# Substitutions in an antibody Fv against a cubilin CUB domain

The target was a CUB domain of rat cubilin: CGGILSGTQGTFAYHSPNDTYIHNVNCFWIVRTDEEKVLHVTFTFFDLESASNCPREYLQIHDGDSSADFPLGRYCGSRPPQGIHSSANALYFHLYSEYIRSGRGFTARWEAK

The starting design was an antibody Fv: VH: EVTLKESGPALVKPTQTLTLTCTFSGFSLSTSGRGAGWIRQPPGKALEWLANIWWKDRKKYNPSLKNRLTISKDTSKNQVVLTMTNMDPVDTATYYCARAVPILFDVWGQGTMVTVSS VL: DIQMTQSPSSLSASVGDRVTITCLASEDIYDQLAWYQQKPGKAPKLLIYATWMLFSGVPSRFSGSGSGTDYTLTISSLQPEDFATYYCQQYYPFTATFGGGTKVEIK

Modelled complex:
Amino acid sequence: CGGILSGTQGTFAYHSPNDTYIHNVNCFWIVRTDEEKVLHVTFTFFDLESASNCPREYLQIHDGDSSADFPLGRYCGSRPPQGIHSSANALYFHLYSEYIRSGRGFTARWEAK
Amino acid sequence: EVTLKESGPALVKPTQTLTLTCTFSGFSLSTSGRGAGWIRQPPGKALEWLANIWWKDRKKYNPSLKNRLTISKDTSKNQVVLTMTNMDPVDTATYYCARAVPILFDVWGQGTMVTVSS
Amino acid sequence: DIQMTQSPSSLSASVGDRVTITCLASEDIYDQLAWYQQKPGKAPKLLIYATWMLFSGVPSRFSGSGSGTDYTLTISSLQPEDFATYYCQQYYPFTATFGGGTKVEIK
């Protein structure tokens, strides 16, 4: 899971397999575009464990190409993250889960602007 | 480790142009994902965002002040410069520069007081 | 332009009190709200971003909540160092609007 994505637009996703639990999920995506452009991201599917402060399962998004860059937010539950824009040409995504249940995950679309 | 310091005139006459310089250390605007911005605060009043500049020379301005503001950077000197035209006594305020990530301000300078009067 | 209405404009409280401050946005800001603390003569400090995420080094007695247009900062047990002015800031998308501030004073 995870990877480095580049270009002017694309999609990436994680979807847990049916009838399985997966332990200790740590998936990382870097989305990178041309130096002069910024990224806009929309989610067409999003369903993670709903809990206050997202302690066991979350998607964390950073404004840059590493986990050392400023975290824009940590997201869980069924409401898709909205308003995800980069200030420069990269975004970093970290999916974490202690146990990810069947049917959970997300689908993201990104576009360079 | 990250610091920002504002410099510029303490007194400006009405109609003059204000130029403020922010000198920073501990980060670079040549690094992806980094920005700097300017915020002002009139005495006893609320904070007001003025402008931001990011690594790619992307700029954003407060829409109500857009026609009076210009922001620029010199990455070789670790400086950001704000120019505000046609100063008026209502522009009397403390002016802060801050590191922007992306529009949040996580490290602030100490501020510089600018008084606009005859 | 998104307008931020912060309330109350001031409040008086004692050490140990639970304090609640509210910000209302004129339209949905999609949880993109931050809180700052400012002491007299000092620059503001970032406390909370993304509605509820504590910035590094911020004590756990500070918490944030809300969604849509309605957002709240809570101090669960007020300490002497918490007497300050608090500002909210919306940042959706890549513009900034601060609330009018809430001054927290000793009762």

All structures and binding outcomes were computed, not measured. Binder residues carry H: (heavy) or L: (light) and are numbered sequentially along each chain; target residues have no prefix.

In the starting model, CDR-H2 lay against Glu35, Glu36, Val38 and Ala88, while CDR-H3 and L:Tyr49 gathered around Phe70. CDR-L1 formed salt bridges with Arg79 and hydrogen bonds to the backbone of Gln82 and Gly83. CDR-L2 covered Asn53, Gly73 and Arg74, and CDR-L3 met Gly83 and His85 through Ser87. This design was the first baseline.

## 1. H:Arg58 to Tyr

Predicted affinity after H:Arg58 to Tyr stood below that of the baseline. The CDR-H2 arginine had rested against Val38. The variant could not be placed with confidence, so a poor fit of the rigid ring was only a guess. Arginine stayed.

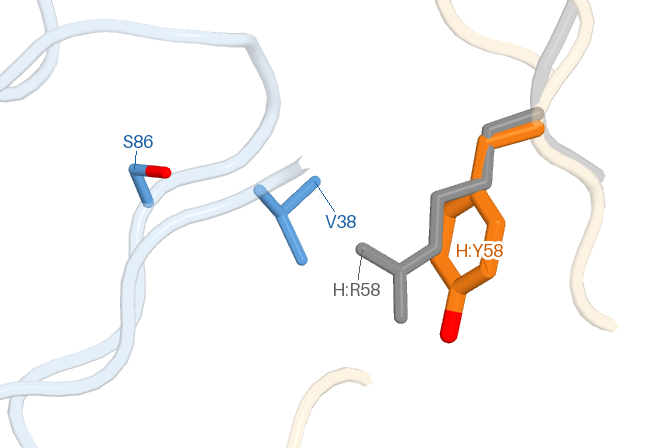
H:Arg58 to Tyr, laid onto the earlier pose, with the old side chain gray, the new one orange and target residues Val38 and Ser86 blue. Throughout, dashed lines are the polar contacts of just the one model drawn; some don't hold up in repeat predictions, and the text doesn't count them.

## 2. H:Trp54 to Phe

Computationally, the binder carrying H:Trp54 to Phe bound more favorably than the baseline. Either ring only grazed Ser87, but H:Lys56 gained a salt bridge with Glu35 and H:Pro102 settled against Ser87. The smaller CDR-H2 ring may have let nearby residues approach the target. This variant became the baseline.

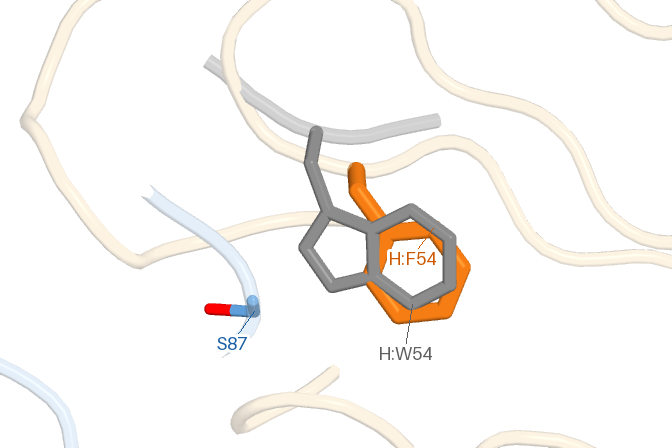
H:Trp54 to Phe beside Ser87.

## 3. L:Phe94 to Ser

The L:Phe94 to Ser substitution was about neutral for predicted affinity. The CDR-L3 ring had covered His85, Ser86 and Ser87, whereas serine made no lasting contact, and H:Pro102 also slipped from Ser87. Gains between H:Arg58 and Val38 and between L:Gln32 and the Gln82 backbone may have compensated. Phenylalanine stayed.

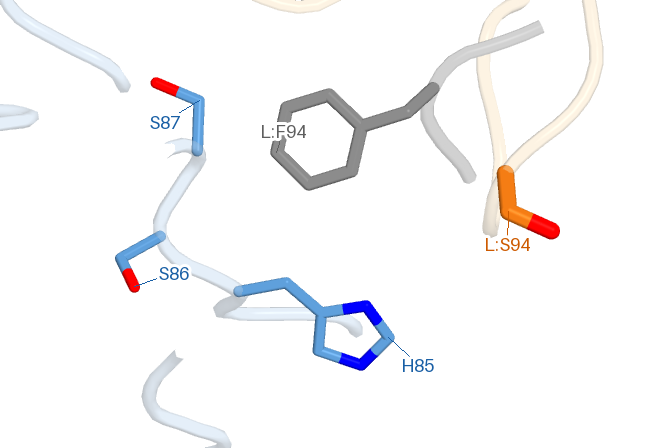
L:Phe94 to Ser beside His85, Ser86 and Ser87.

## 4. L:Trp52 to Phe

Modelled binding strength for the L:Trp52 to Phe variant seemed level with the baseline. Both rings lay against Asn53 and Arg74, although neighboring L:Met53 lost Gly73. A smaller nonpolar aromatic apparently sufficed at this CDR-L2 position. The baseline was unchanged.

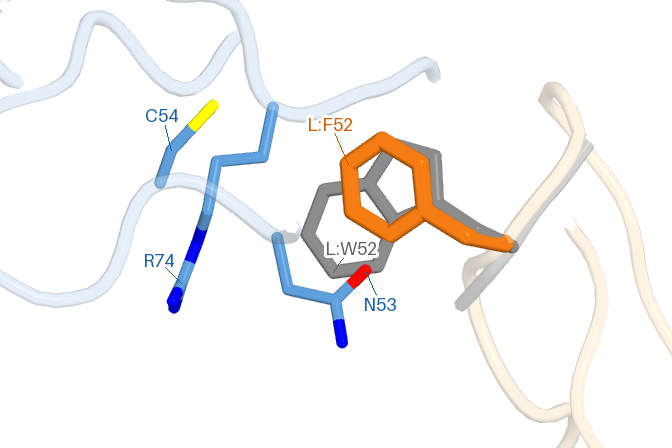
L:Trp52 to Phe with Asn53, Cys54 and Arg74.

## 5. L:Asp31 to Trp

Predicted affinity after L:Asp31 to Trp fell far below the baseline. This CDR-L1 aspartate had paired with Arg79 in the starting model, though it held no stable contact in the current baseline. The variant gave no reliable pose. Added bulk or loss of negative charge near Arg79 may have been responsible, and aspartate was kept.

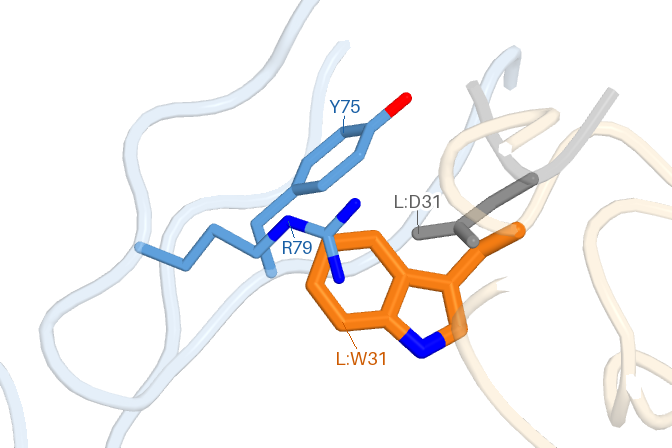
L:Asp31 to Trp near Tyr75 and Arg79.

## 6. L:Trp52 to Tyr

In the computation, the binder carrying L:Trp52 to Tyr bound less favorably than the baseline. Tyrosine still touched Asn53 but exchanged packing against Arg74 for a hydrogen bond to its backbone, and L:Met53 lost Gly73 and Arg74. Since phenylalanine had been tolerated, the hydroxyl probably disturbed packing worth more than the new bond. Tryptophan remained.

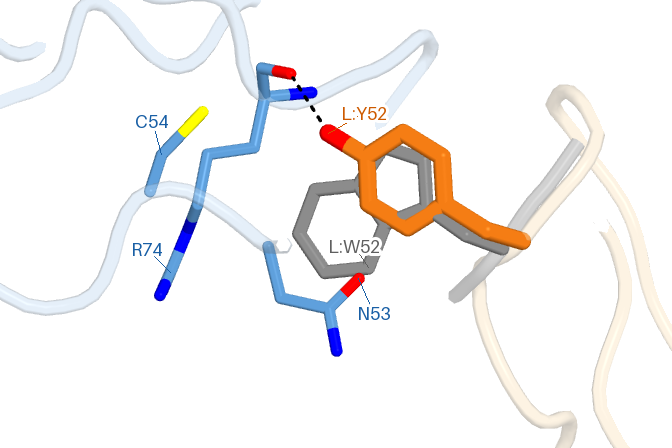
L:Trp52 to Tyr with Asn53, Cys54 and Arg74.

## 7. H:Gly33 to Pro

The H:Gly33 to Pro substitution enhanced predicted affinity. The CDR-H1 glycine had only brushed Ser87, while proline sat against Ala88. H:Arg34 gained a salt bridge with Asp63, and CDR-H2 gained packing against Glu35 and Glu36, although losses included the salt bridge to Glu35. Proline restricts the backbone and may have steadied the loop in a useful shape. It was carried forward.

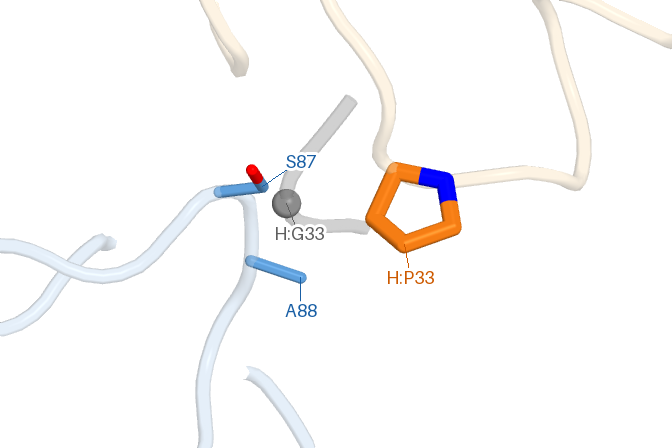
H:Gly33 to Pro near Ser87 and Ala88, with the old binder laid onto the new pose.

## 8. H:Pro33 to Gln

Computed binding strength for the H:Pro33 to Gln variant was lower than for the baseline. Glutamine still reached Ala88, but the salt bridges from H:Arg34 to Asp63 and from L:Asp28 to Arg79 disappeared. This suggested that proline's rigidity mattered beyond simply touching Ala88. Proline stayed.

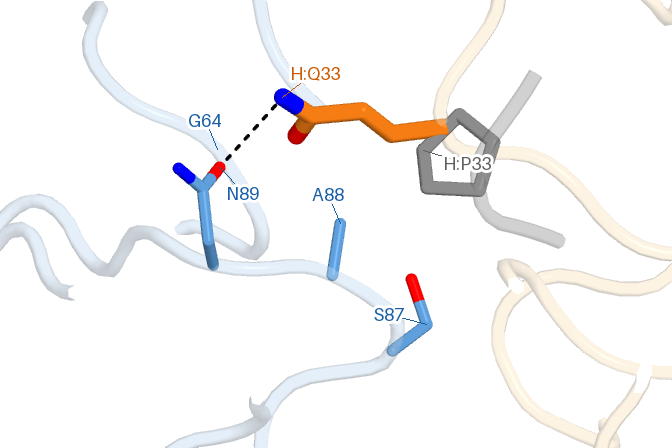
H:Pro33 to Gln with Gly64, Ser87, Ala88 and Asn89.

## 9. H:Pro102 to Thr

Predicted affinity after H:Pro102 to Thr stood above that of the baseline. Both residues, in CDR-H3, only skimmed Leu72, His85 and Ser87. L:Phe94 gained contact with His40, while other contacts were lost, including the H:Arg34 salt bridge to Asp63. These shifts did not clearly explain the gain. Threonine entered the baseline.

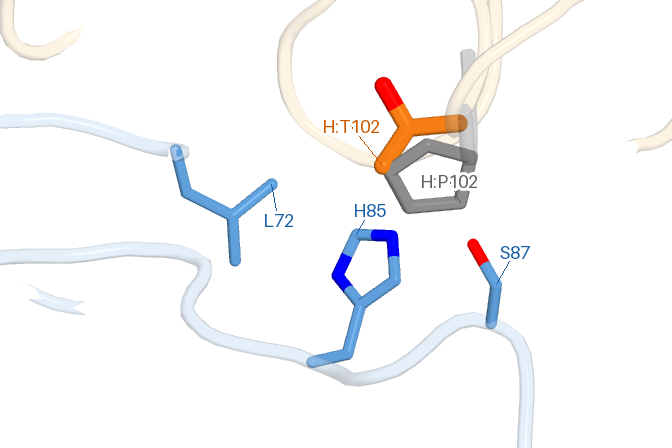
H:Pro102 to Thr near Leu72, His85 and Ser87.

## 10. L:Tyr49 to Met

Computationally, the binder carrying L:Tyr49 to Met bound far less favorably than the baseline. This framework tyrosine had pressed against Phe70 and Pro71 and hydrogen-bonded to the Pro71 backbone. Methionine kept the packing but lost the bond, and gains elsewhere did not rescue it. A flat ring bearing a hydroxyl appeared to suit this target loop, and tyrosine was retained.

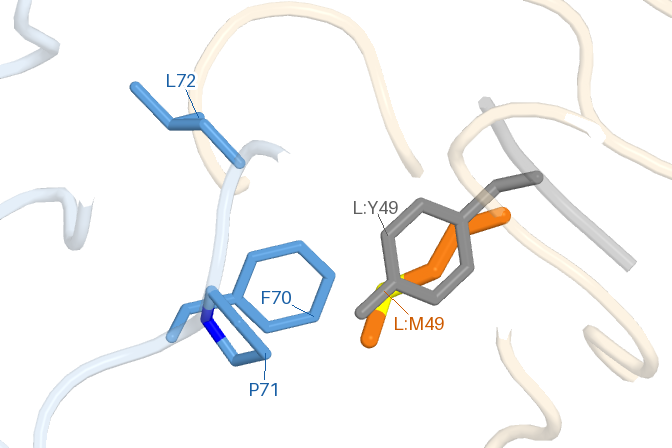
L:Tyr49 to Met beside Phe70, Pro71 and Leu72.

## 11. L:Phe94 to Tyr

The L:Phe94 to Tyr substitution left predicted affinity about the same. Tyrosine preserved the contacts with His40 and His85 and added a hydrogen bond to His40. Such a bond can merely replace one to water, which might explain the lack of benefit. The substitution was not adopted.

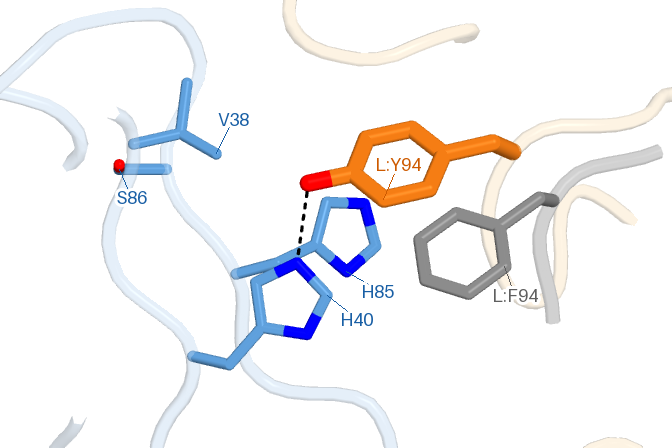
L:Phe94 to Tyr with Val38, His40, His85 and Ser86.

## 12. L:Met53 to Leu

Modelled binding strength for the L:Met53 to Leu variant was lower than for the baseline. The CDR-L2 methionine had spanned Pro71 and Gly73; leucine reached only Gly73, and L:Phe94 lost His40. The longer, unbranched side chain probably followed this surface better. Methionine stayed.

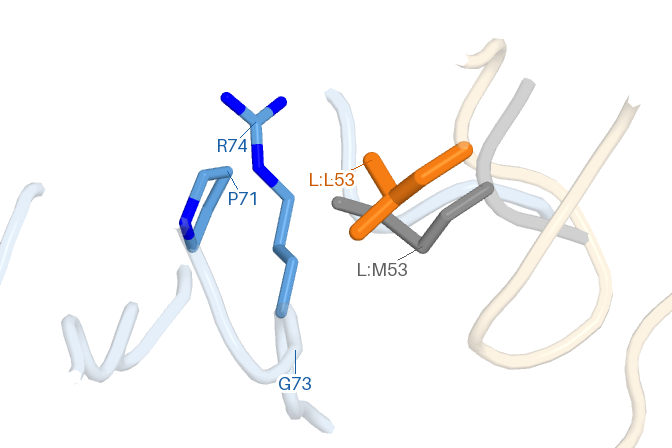
L:Met53 to Leu near Pro71, Gly73 and Arg74.

## 13. H:Arg34 to Val

Predicted affinity after H:Arg34 to Val dropped far below the baseline. The CDR-H1 arginine had only glanced off Phe70, and valine made no persistent contact, so direct contacts did not explain so large a loss. Arginine might have supported the loop or offered a favorable charge near Asp63, its earlier partner. It was kept.

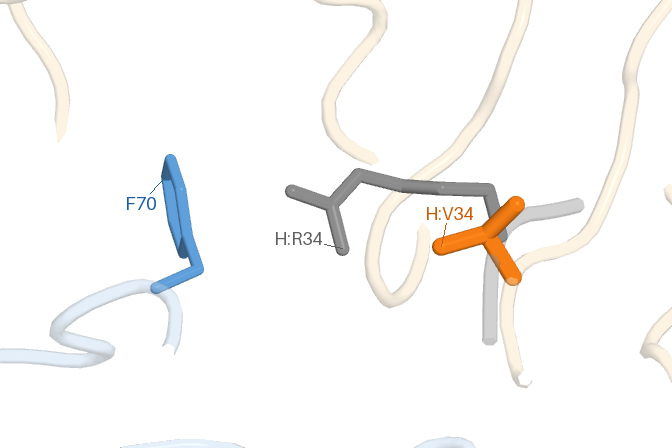
H:Arg34 to Val near Phe70.

## 14. L:Tyr49 to Arg

In the model, the binder carrying L:Tyr49 to Arg bound far less favorably than the baseline. Arginine touched Phe70 but lost both the packing and the hydrogen bond at Pro71. The pose shifted, breaking the L:Asp28 salt bridge to Arg79. As with methionine, the result pointed to a need for the ring and its hydroxyl, so tyrosine remained.

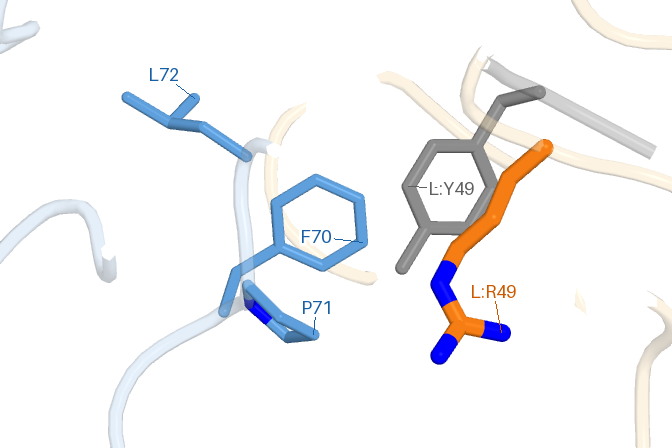
L:Tyr49 to Arg beside Phe70, Pro71 and Leu72.

## 15. L:Gln32 to Asn

The L:Gln32 to Asn substitution raised predicted affinity. Both CDR-L1 amides hydrogen-bonded to the Gln82 backbone. Elsewhere, H:Arg58 gained a hydrogen bond to the Glu36 backbone, H:Thr102 gained a backbone hydrogen bond to Ser87, and L:Tyr49 reached Leu72. The shorter side chain may have let the Fv sit closer. This variant became the baseline.

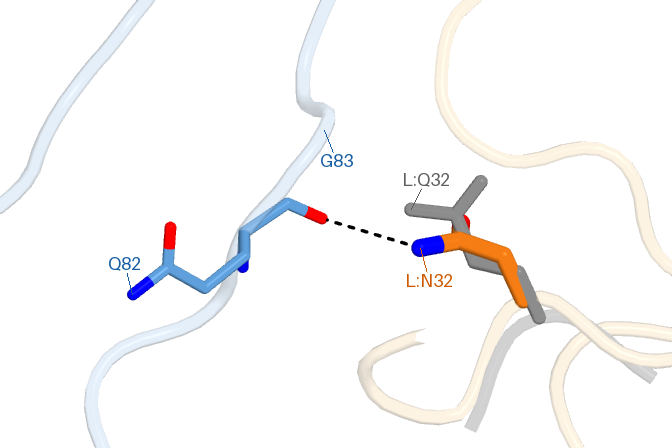
L:Gln32 to Asn with Gln82 and Gly83.

## 16. L:Asn32 to Ser

Computed binding strength for the L:Asn32 to Ser variant was lower than for the baseline. Serine lost the bond to Gln82, and the contacts just gained by H:Arg58, H:Thr102 and L:Tyr49 went too. It was probably too short to reach the target backbone. Asparagine stayed.

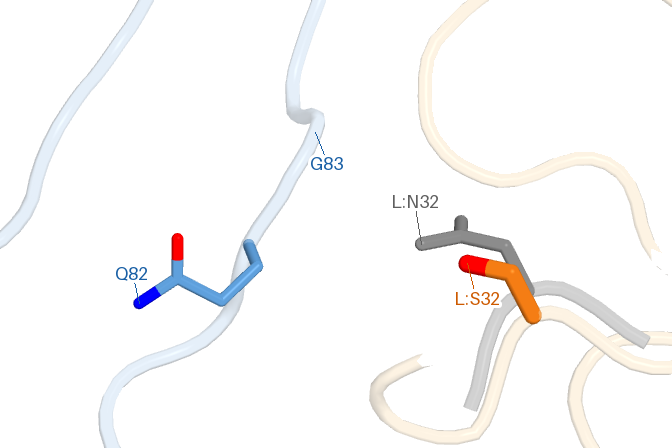
L:Asn32 to Ser with Gln82 and Gly83.

## 17. L:Phe94 to Asn

Predicted affinity after L:Phe94 to Asn stood roughly level with the baseline. The ring had lain against His40 and His85, whereas asparagine scarcely reached His85. Together with serine and tyrosine, this suggested that the position contributed little overall. Phenylalanine was retained.

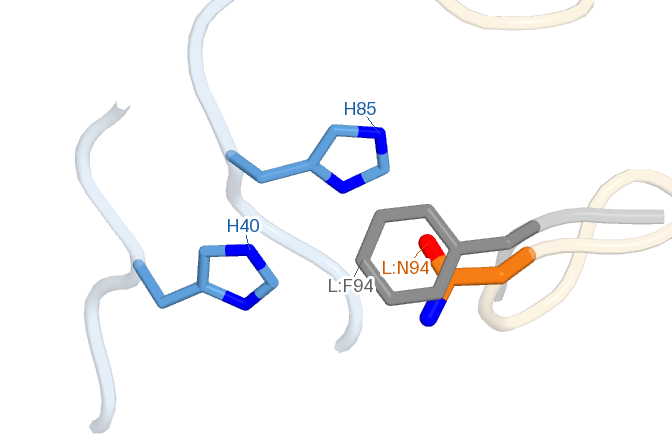
L:Phe94 to Asn beside His40 and His85.

## The final design and what the target favored

The best design overall was: VH: EVTLKESGPALVKPTQTLTLTCTFSGFSLSTSPRGAGWIRQPPGKALEWLANIFWKDRKKYNPSLKNRLTISKDTSKNQVVLTMTNMDPVDTATYYCARAVTILFDVWGQGTMVTVSS VL: DIQMTQSPSSLSASVGDRVTITCLASEDIYDNLAWYQQKPGKAPKLLIYATWMLFSGVPSRFSGSGSGTDYTLTISSLQPEDFATYYCQQYYPFTATFGGGTKVEIK

It combined H:Trp54 to Phe, H:Gly33 to Pro, H:Pro102 to Thr and L:Gln32 to Asn. It was predicted to bind far better than the start, with a confidently modelled interface.

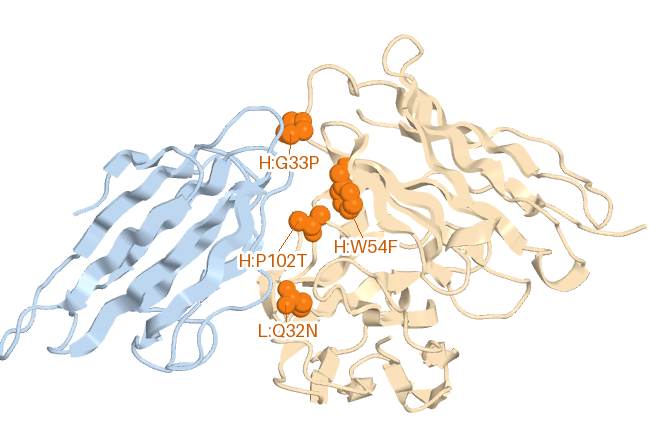
The final complex, with the target pale blue, the binder pale orange and side chains that differ from the start as orange spheres.

The predictions favored a nonpolar cluster around Phe70, supplied by H:Val101, H:Leu104, L:Phe55 and L:Tyr49, with the tyrosine also bonding to the Pro71 backbone. Beside it, they favored flexible L:Met53 over Gly73 and tryptophan or phenylalanine at L:52 against Asn53 and Arg74. The short amide of L:Asn32 suited the Gln82 backbone, while H:Arg58 lay against Val38 and bonded to the backbone of Glu36 and Lys113.

Residues with little direct contact also mattered: the models preferred rigid H:Pro33, the smaller ring of H:Phe54, polar H:Thr102, and charged H:Arg34 and L:Asp31. By contrast, L:94 accepted aromatic and small polar residues alike.

The predictions argued most strongly against methionine or arginine at L:49, tryptophan at L:31 and valine at H:34. They also disfavored tyrosine at H:58 or L:52, glutamine at H:33, branched leucine at L:53, and a side chain as short as serine at L:32.